Engineer: The target is a type II secretion system protein from Acinetobacter.

Target sequence: MLLLLIFISLGIGRWSVNYATLKQREKEQDLLRVGLIYQNAIFQYYNNSPGGVKDLPEKLEDLLKDPRSLEVRRYMRKLEKDPISQHSFEVVRNSSGKIIGVHSPSDQTTIKKSKFPEKIKYFEGSRTYRDWIFKI

Starting minibinder: SLEDQAASLIRKILKVIAKQDKLQPKLDKLVEESDPGDEKEIMKITGQINDLIAEQFALTHQLLVVYQKQAAQ

Folding the sequences together gives this model.
């Protein structure tokens, strides 16, 4: 009886750990995709500043509709949640209180450690999703 | 004998687990790198491990049947 339980538990344990890891990997890949969308949206907001005075968004909603423009200008279609935590992204602000980046609120250890794209090459050496700051 | 059958099934189960133990580090490394080019290999090794787990469960069921026959004697 105990031996049968051991064999079943080992199989379930391995399957469960592998399943959870692969699901975390899927969410992590989605975080990288979404984070880069935010990073690009913040950059586009900055680069398309009216009157030549470069400025950054006050709030994430400004990426959906630029308040500085009479025309409707969108840098993102929607404010996607962090796929890891299922919560809103946390913002990183400069000394003027303007948004320069976003990051996950999750302290979970990352799976990916290397081979990041050039725009986020500085992610190498990070331990947690909170450390993955998508900034300009 | 039923006792010999049980021992043989236990040895087979342990061999199937050992095969999983050999594949697991390969999967872990590919997942850690998370290179988009490795998606097919990750799926292949995951499938191989899952097939071995299914074999482990099937052999464990056979072992249960042997134990049930022993209890009926």
């Amino acid at each position: 009886m105990l031996l049968l339980l051991i064999f079943i538990s080992l199989g379930i344990g391995r399957w469960s750990v592998n399943y959870a890891t692969l699901k975390q990997r899927e969410k992590e890949q989605d975080l990288l995709r979404v984070g880069l969308i935010y990073q690009n949206a913040i950059f586009q907001y900055y680069n398309n500043s009216p009157g030549g005075v470069k400025d950054l968004p006050e709030k994430l909603e400004d990426l959906l509709k630029d308040p500085r423009s009479l025309e409707v200008r969108r840098y993102m279609r929607k404010l996607e949640k962090d796929p890891i935590s299922q919560h809103s992204f946390e913002v990183v602000r400069n000394s003027s209180g303007k948004i320069i980046g976003v990051h996950s609120p999750s302290d979970q250890t990352t799976i990916k450690k290397s081979k990041f794209p050039e725009k986020i090459k500085y992610f190498e050496g990070s331990r947690t999703y909170r450390d993955w700051i998508f900034k300009i | 004998s039923l006792e010999d059958q049980a021992a043989s099934l236990i040895r087979k189960i342990l061999k199937v687990i050992a095969k999983q133990d050999k594949l697991q580090p390969k999967l872990d490394k590919l997942v850690e790198e998370s290179d988009p080019g490795d998606e097919k290999e990750i799926m292949k090794i995951t499938g191989q491990i899952n097939d071995l787990i299914a074999e482990q469960f099937a052999l464990t069921h056979q072992l249960l049947v042997v134990y049930q026959k022993q209890a009926a004697q």

Analyst: All structures and binding effects here are computational predictions, with no experimental measurement behind them.

Engineer: Should I expect serine 34 to aspartate, in the binder's loop, to leave binding intact or change it?

Analyst: Change it, for the better, according to the prediction. Ser34 only rests against the target's Lys112. Asp34 keeps that contact, makes a backbone hydrogen bond with the same lysine, and adds a salt bridge to the target's Arg25 and a hydrogen bond to its Gln29. These gains presumably outweigh the like charge of the target's nearby Glu28. This design becomes the reference, the best so far, on which we build.

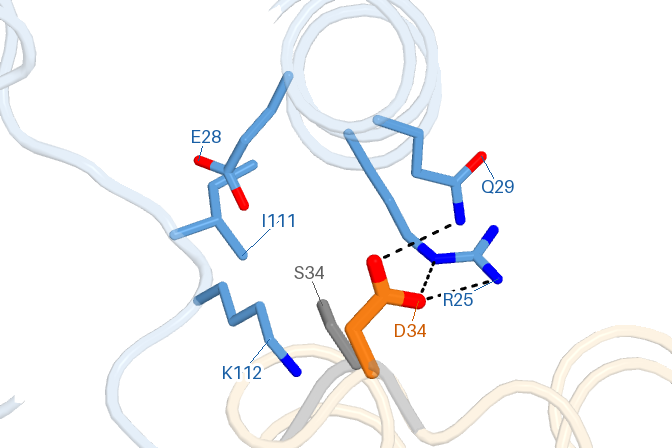
Serine 34 to aspartate, with the old side chain gray, the new one orange, and target residues Arg25, Glu28, Gln29, Ile111 and Lys112 blue. The close-ups each come from a single predicted structure, whose polar contacts are dashed; a bond that most other predictions lack is treated as absent in the text.

Engineer: Does glutamate 39 to aspartate, in the binder's second helix, favour binding or disfavour it?

Analyst: It strongly disfavours it in the prediction. Either acid forms a salt bridge with the target's Arg25, but with Asp39 the binder's Val31 loses Arg25 and its Glu32 loses the target's Lys113. Perhaps the shorter side chain keeps its bridge only by shifting the surrounding interface. We keep Glu39.

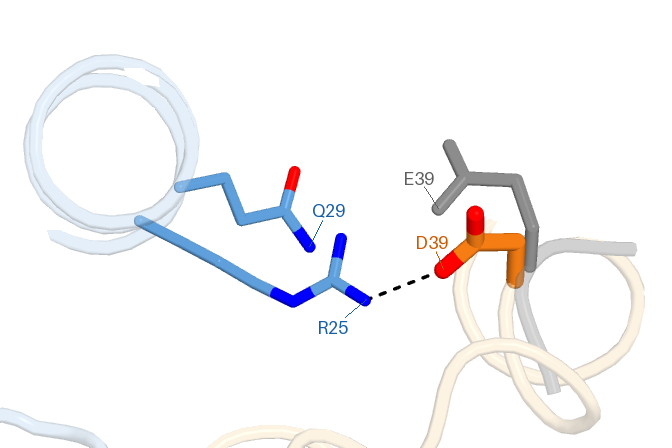
Glutamate 39 to aspartate, with the target's Arg25 and Gln29.

Engineer: Is complex formation favoured or disfavoured by aspartate 21 to glutamine, in the first helix?

Analyst: Neither; predicted formation is about the same. Asp21 makes a salt bridge with the target's Arg14, which neutral Gln21 only brushes, while the binder's Val31 picks up the target's Ile111. The bridge seems dispensable, possibly because the binder's Gln20 and Gln24 also hydrogen-bond to that arginine. The reference stands.

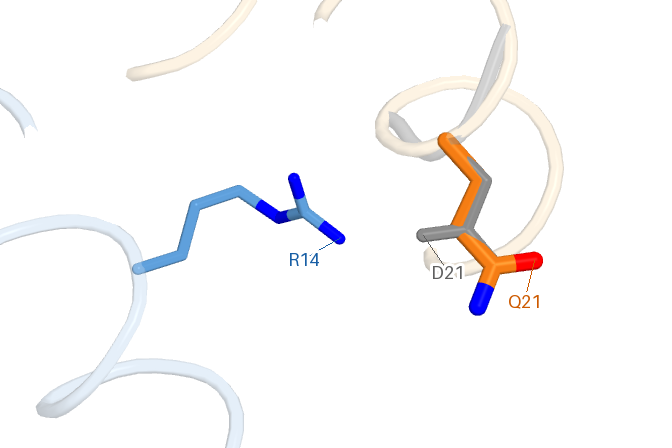
Aspartate 21 to glutamine, beside the target's Arg14.

Engineer: Could leucine 27 to aspartate, further along that helix, give the binder a tighter hold?

Analyst: No, a much looser hold is predicted. Leu27 only grazes the target's Asn18, and Asp27 has no lasting contact. Elsewhere, the binder's Val31 and Thr46 lose the target's Arg25 and Leu22, respectively. So small a direct contact hardly explains the drop. Leucine may support the binder's own helix packing, which a charged, poor helix former could upset. Leu27 stays.

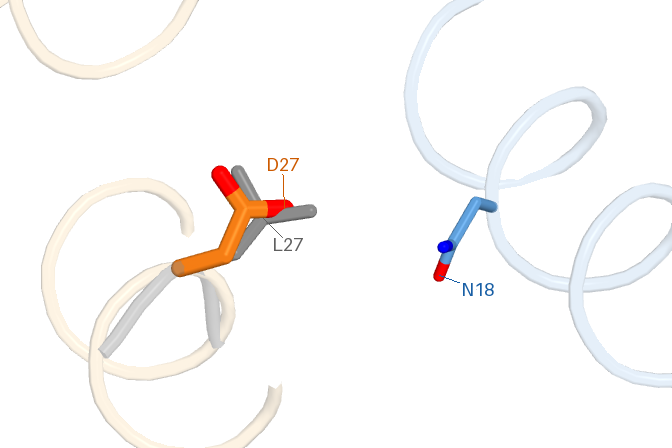
Leucine 27 to aspartate, near the target's Asn18.

Engineer: Would leucine 14 to threonine, also in the binder's first helix, preserve binding or alter it?

Analyst: Preserve it, as modelled. Leu14 makes glancing contact with the target's Phe7, and the smaller, more polar Thr14 has no consistent partner on the target. The binder's Val31 again gains the target's Ile111. This leucine apparently adds little to the interface, but with no clear gain, the reference is unchanged.

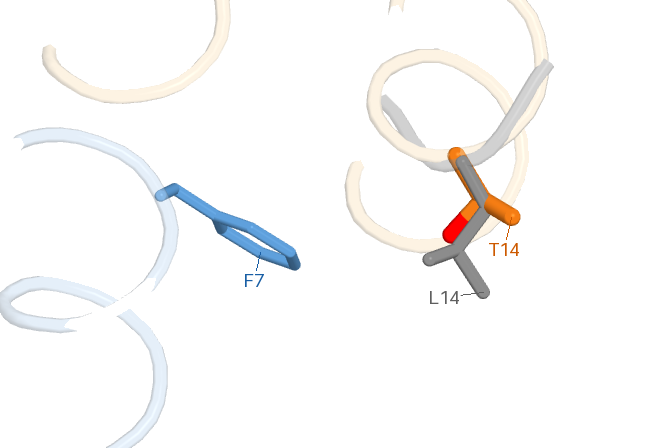
Leucine 14 to threonine, near the target's Phe7.

Engineer: Does glutamine 56 to glutamate, in the second helix, help binding or hinder it?

Analyst: Neither, the prediction suggests. Gln56 hydrogen-bonds to the backbone of the target's Phe7. Glu56, lacking the amide's hydrogen-bond donor, merely skims the target's Phe7, Leu10 and Gly11, and the binder's Thr60 also loses Phe7. I infer that the hydrogen bond contributes little overall. We retain Gln56.

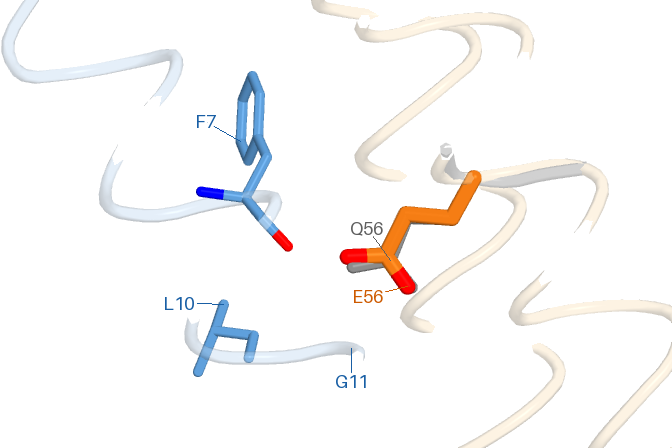
Glutamine 56 to glutamate, with the target's Phe7, Leu10 and Gly11.

Engineer: Is the complex favoured or disfavoured by leucine 63 to isoleucine, toward the end of that helix?

Analyst: Neither; it is predicted to form about as readily. Leu63 lies against the target's Leu4 and Phe7. Ile63, which branches closer to the backbone, reaches only Leu4, and the binder's Ile10 and Thr60 lose Phe7 too. Packing around that ring seems to have some slack. The substitution is not carried forward.

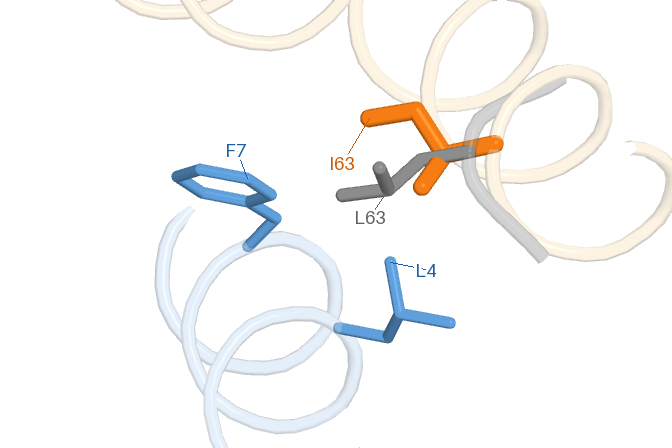
Leucine 63 to isoleucine, with the target's Leu4 and Phe7.

Engineer: Could glutamate 32 to phenylalanine, near the end of the first helix, tighten the hold?

Analyst: No, the computed hold is looser. Glu32 sits against the target's Lys113, and their backbones share a hydrogen bond. Phe32 makes only faint contact with the target's Ile111 and Lys113. The binder's Glu33 also loses its backbone hydrogen bond to the target's Lys112, along with its packing and salt bridge to Lys115, although the binder's Asp34 gains a bridge to Lys112. The bulky ring may disturb the close fit against this target loop. Glu32 remains.

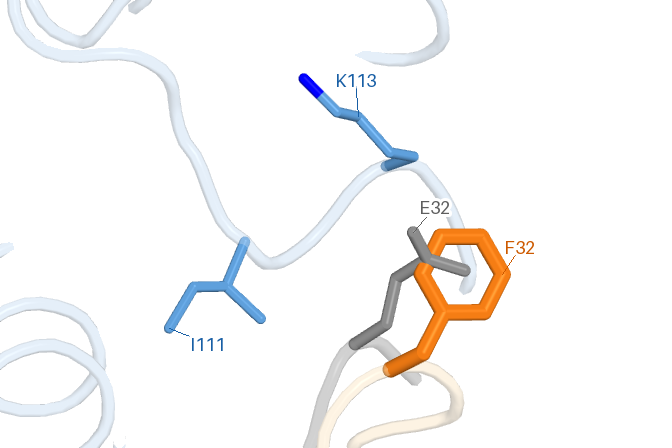
Glutamate 32 to phenylalanine, with the target's Ile111 and Lys113.

Engineer: Should I expect leucine 63 to asparagine to leave binding intact or change it?

Analyst: Leave it essentially intact, by the prediction. Asn63 keeps the leucine's contact with the target's Leu4 but not with Phe7. The binder's Tyr67 loses Leu4, while its Val31 gains the target's Ile111. Since both isoleucine and a small polar residue are tolerated, position 63 probably lies at a forgiving edge of the hydrophobic patch. The reference keeps Leu63.

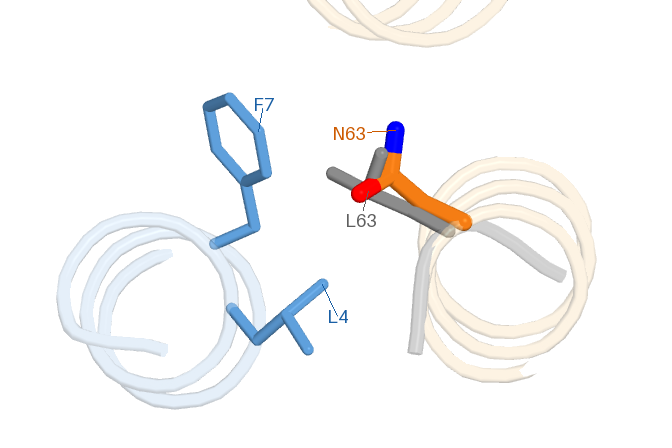
Leucine 63 to asparagine, with the target's Leu4 and Phe7.

Engineer: Does isoleucine 53 to alanine, midway along the second helix, favour binding or disfavour it?

Analyst: Disfavours it, as computed. Ile53 nestles against the target's Gly11, Arg14 and Trp15. Ala53 holds none of them steadily, and the binder's Thr46 loses the target's Leu22. Glycine has no side chain, so it likely leaves a hollow beside the tryptophan that isoleucine fills and a lone methyl group cannot. We keep Ile53.

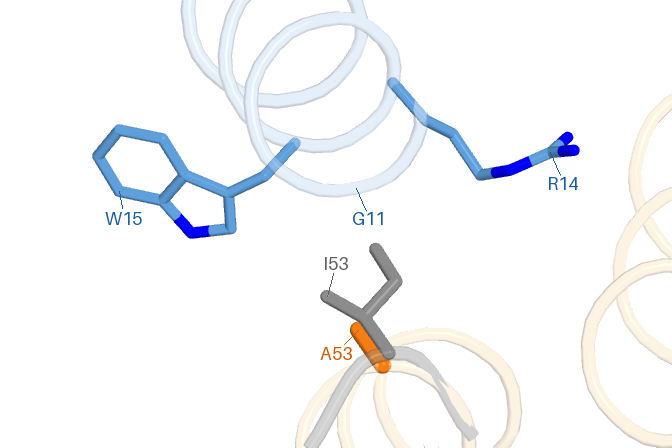
Isoleucine 53 to alanine, with the target's Gly11, Arg14 and Trp15.

Engineer: Is complex formation helped or hindered by phenylalanine 57 to methionine, one turn further on?

Analyst: Neither; the modelled result is similar. Phe57 covers the target's Ile8, Gly11 and Ile12, and Met57 keeps Ile8 and Gly11. A flexible nonpolar chain appears to cover enough of this greasy surface, so an aromatic ring is not essential. Phe57 stays in the reference.

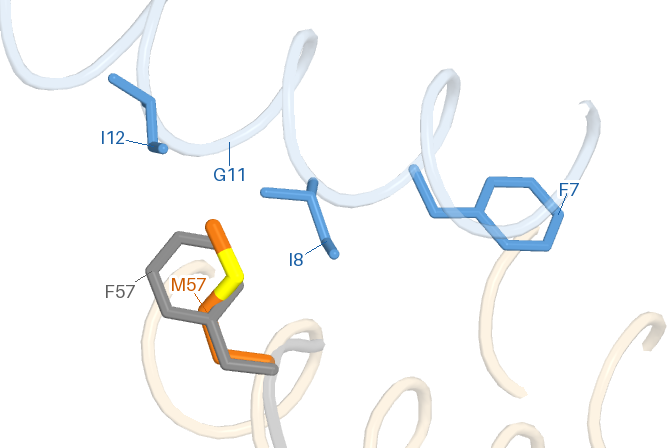
Phenylalanine 57 to methionine, with the target's Phe7, Ile8, Gly11 and Ile12.

Engineer: Could aspartate 34 to glutamate, back in the loop, give a firmer grip on the target?

Analyst: No, the predicted grip is weaker. Glu34 still bridges to the target's Arg25, touches its Lys112 and lies near the like charge of its Glu28. However, it loses the aspartate's contact and hydrogen bond with Gln29, and the backbone hydrogen bond with Lys112. That suggests aspartate's advantage over serine involves fit as well as charge, and an extra methylene spoils the fit. Asp34 is retained.

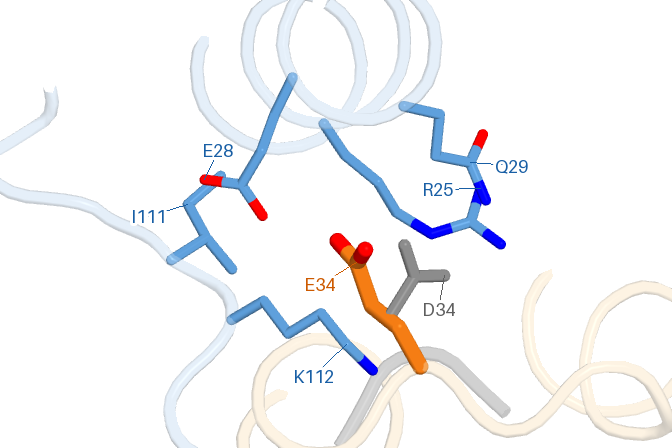
Aspartate 34 to glutamate, with the target's Arg25, Glu28, Gln29, Ile111 and Lys112.

Engineer: Would threonine 60 to lysine, in the second helix, leave binding as it is or change it?

Analyst: Change it, much for the worse, in the prediction. Thr60 tucks against the target's Leu4, Phe7 and Ile8. With Lys60, the binder cannot be placed reliably on the target, so I can't describe new contacts. A long, charged side chain plausibly finds neither room nor a countercharge among those hydrophobic residues. We keep Thr60.

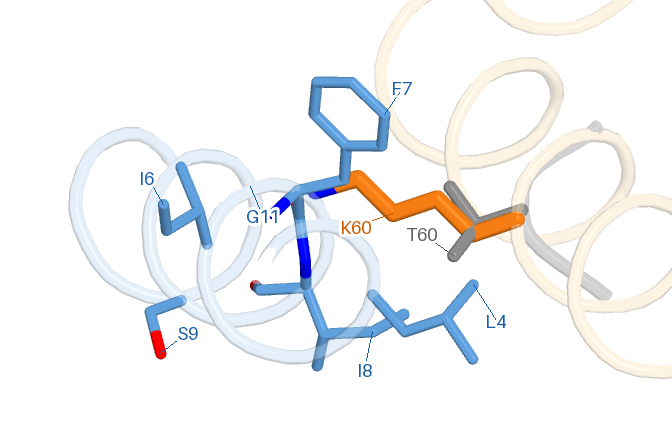
Threonine 60 to lysine, overlaid on the earlier design's pose, with the target's Leu4, Ile6, Phe7, Ile8, Ser9 and Gly11.

Engineer: Does glutamate 39 to methionine work for binding or against it?

Analyst: Strongly against it, as predicted. Glu39's salt bridge with the target's Arg25 gives way to a marginal contact from uncharged Met39. Methionine offers similar length without the charge, and aspartate offers the charge without the length. Both fare far worse, so the position probably needs the two together. Glu39 remains.

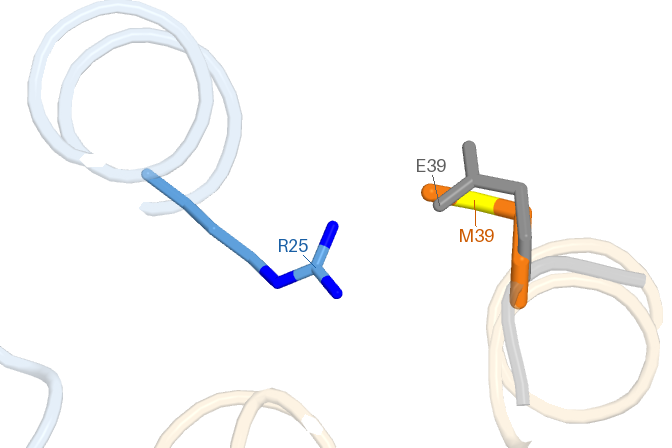
Glutamate 39 to methionine, beside the target's Arg25.

Engineer: Is complex formation favoured or disfavoured by valine 31 to leucine, in the first helix?

Analyst: Favoured, in the prediction. Val31 leans on the target's Arg25, and the longer Leu31 reaches its Leu22 as well. The binder's Glu32 gains a backbone-to-backbone hydrogen bond with the target's Ser114, while the binder's Thr46 loses Leu22. Leucine likely fills this nonpolar space better, and its greater helix preference may help. This design, carrying Leu31 and Asp34, becomes the reference.

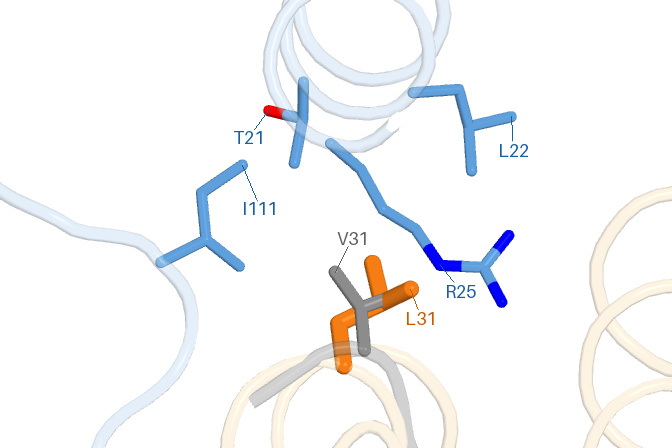
Valine 31 to leucine, with the target's Thr21, Leu22, Arg25 and Ile111.

Engineer: Could glutamate 32 to alanine give the binder a tighter hold?

Analyst: No, the predicted hold stays similar. Like Glu32, Ala32 rests against the target's Lys113 and hydrogen-bonds through its backbone to the backbones of Lys113 and Ser114. The acid therefore seems unnecessary, and phenylalanine's penalty in the earlier Val31 design more likely reflects bulk than lost charge. The reference is unchanged.

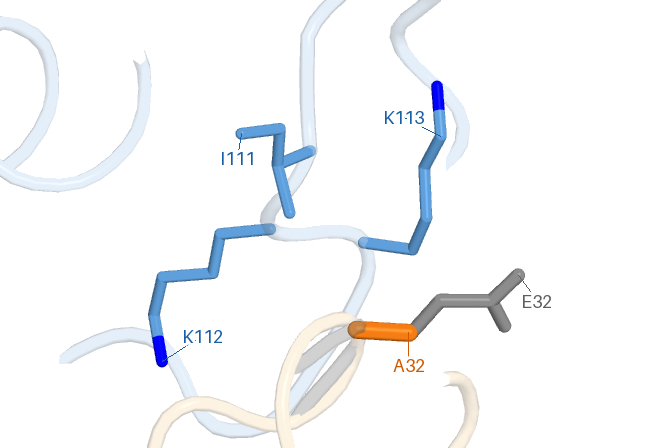
Glutamate 32 to alanine, with the target's Ile111, Lys112 and Lys113.

Engineer: Which design is best overall?

Analyst: The one combining serine 34 to aspartate with valine 31 to leucine. It is predicted to bind far better than the starting design, with a confidently modelled interface.

Final sequence: SLEDQAASLIRKILKVIAKQDKLQPKLDKLLEEDDPGDEKEIMKITGQINDLIAEQFALTHQLLVVYQKQAAQ

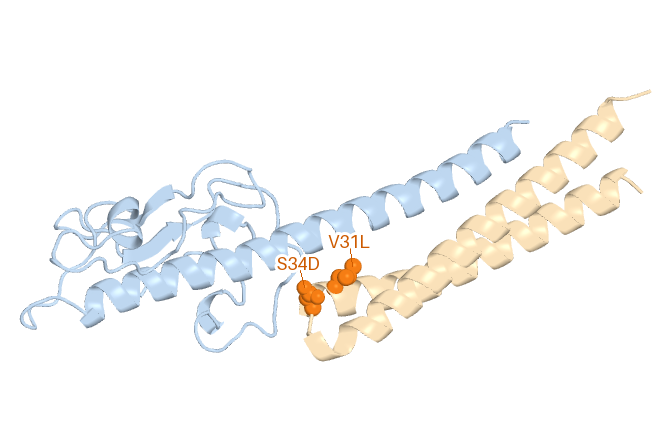
The whole final complex, with the target pale blue, the binder pale orange, and side chains that differ from the start as orange spheres.

Engineer: What does this target want from a binder?

Analyst: Around the target's Arg25, the predictions favour precisely sized side chains on the binder: a short acid at 34, the longer glutamate at 39, and leucine at 31 to reach the target's Leu22. Binder position 32 meets the target's lysine-rich loop largely through its backbone, so glutamate or alanine serves.

Along the target's hydrophobic helix, from Leu3 to Trp15, they favour a substantial nonpolar residue such as isoleucine at binder position 53, phenylalanine or methionine at 57, and the compact threonine at 60. Binder positions 14, 21, 56 and 63 tolerate the individual substitutions tried, while Leu27 is worth preserving despite its minimal target contact.

The predictions argue against aspartate at 27, a bulky ring at 32, a longer acid at 34, a shortened or uncharged side chain at 39, trimming 53 to alanine, and lysine at 60.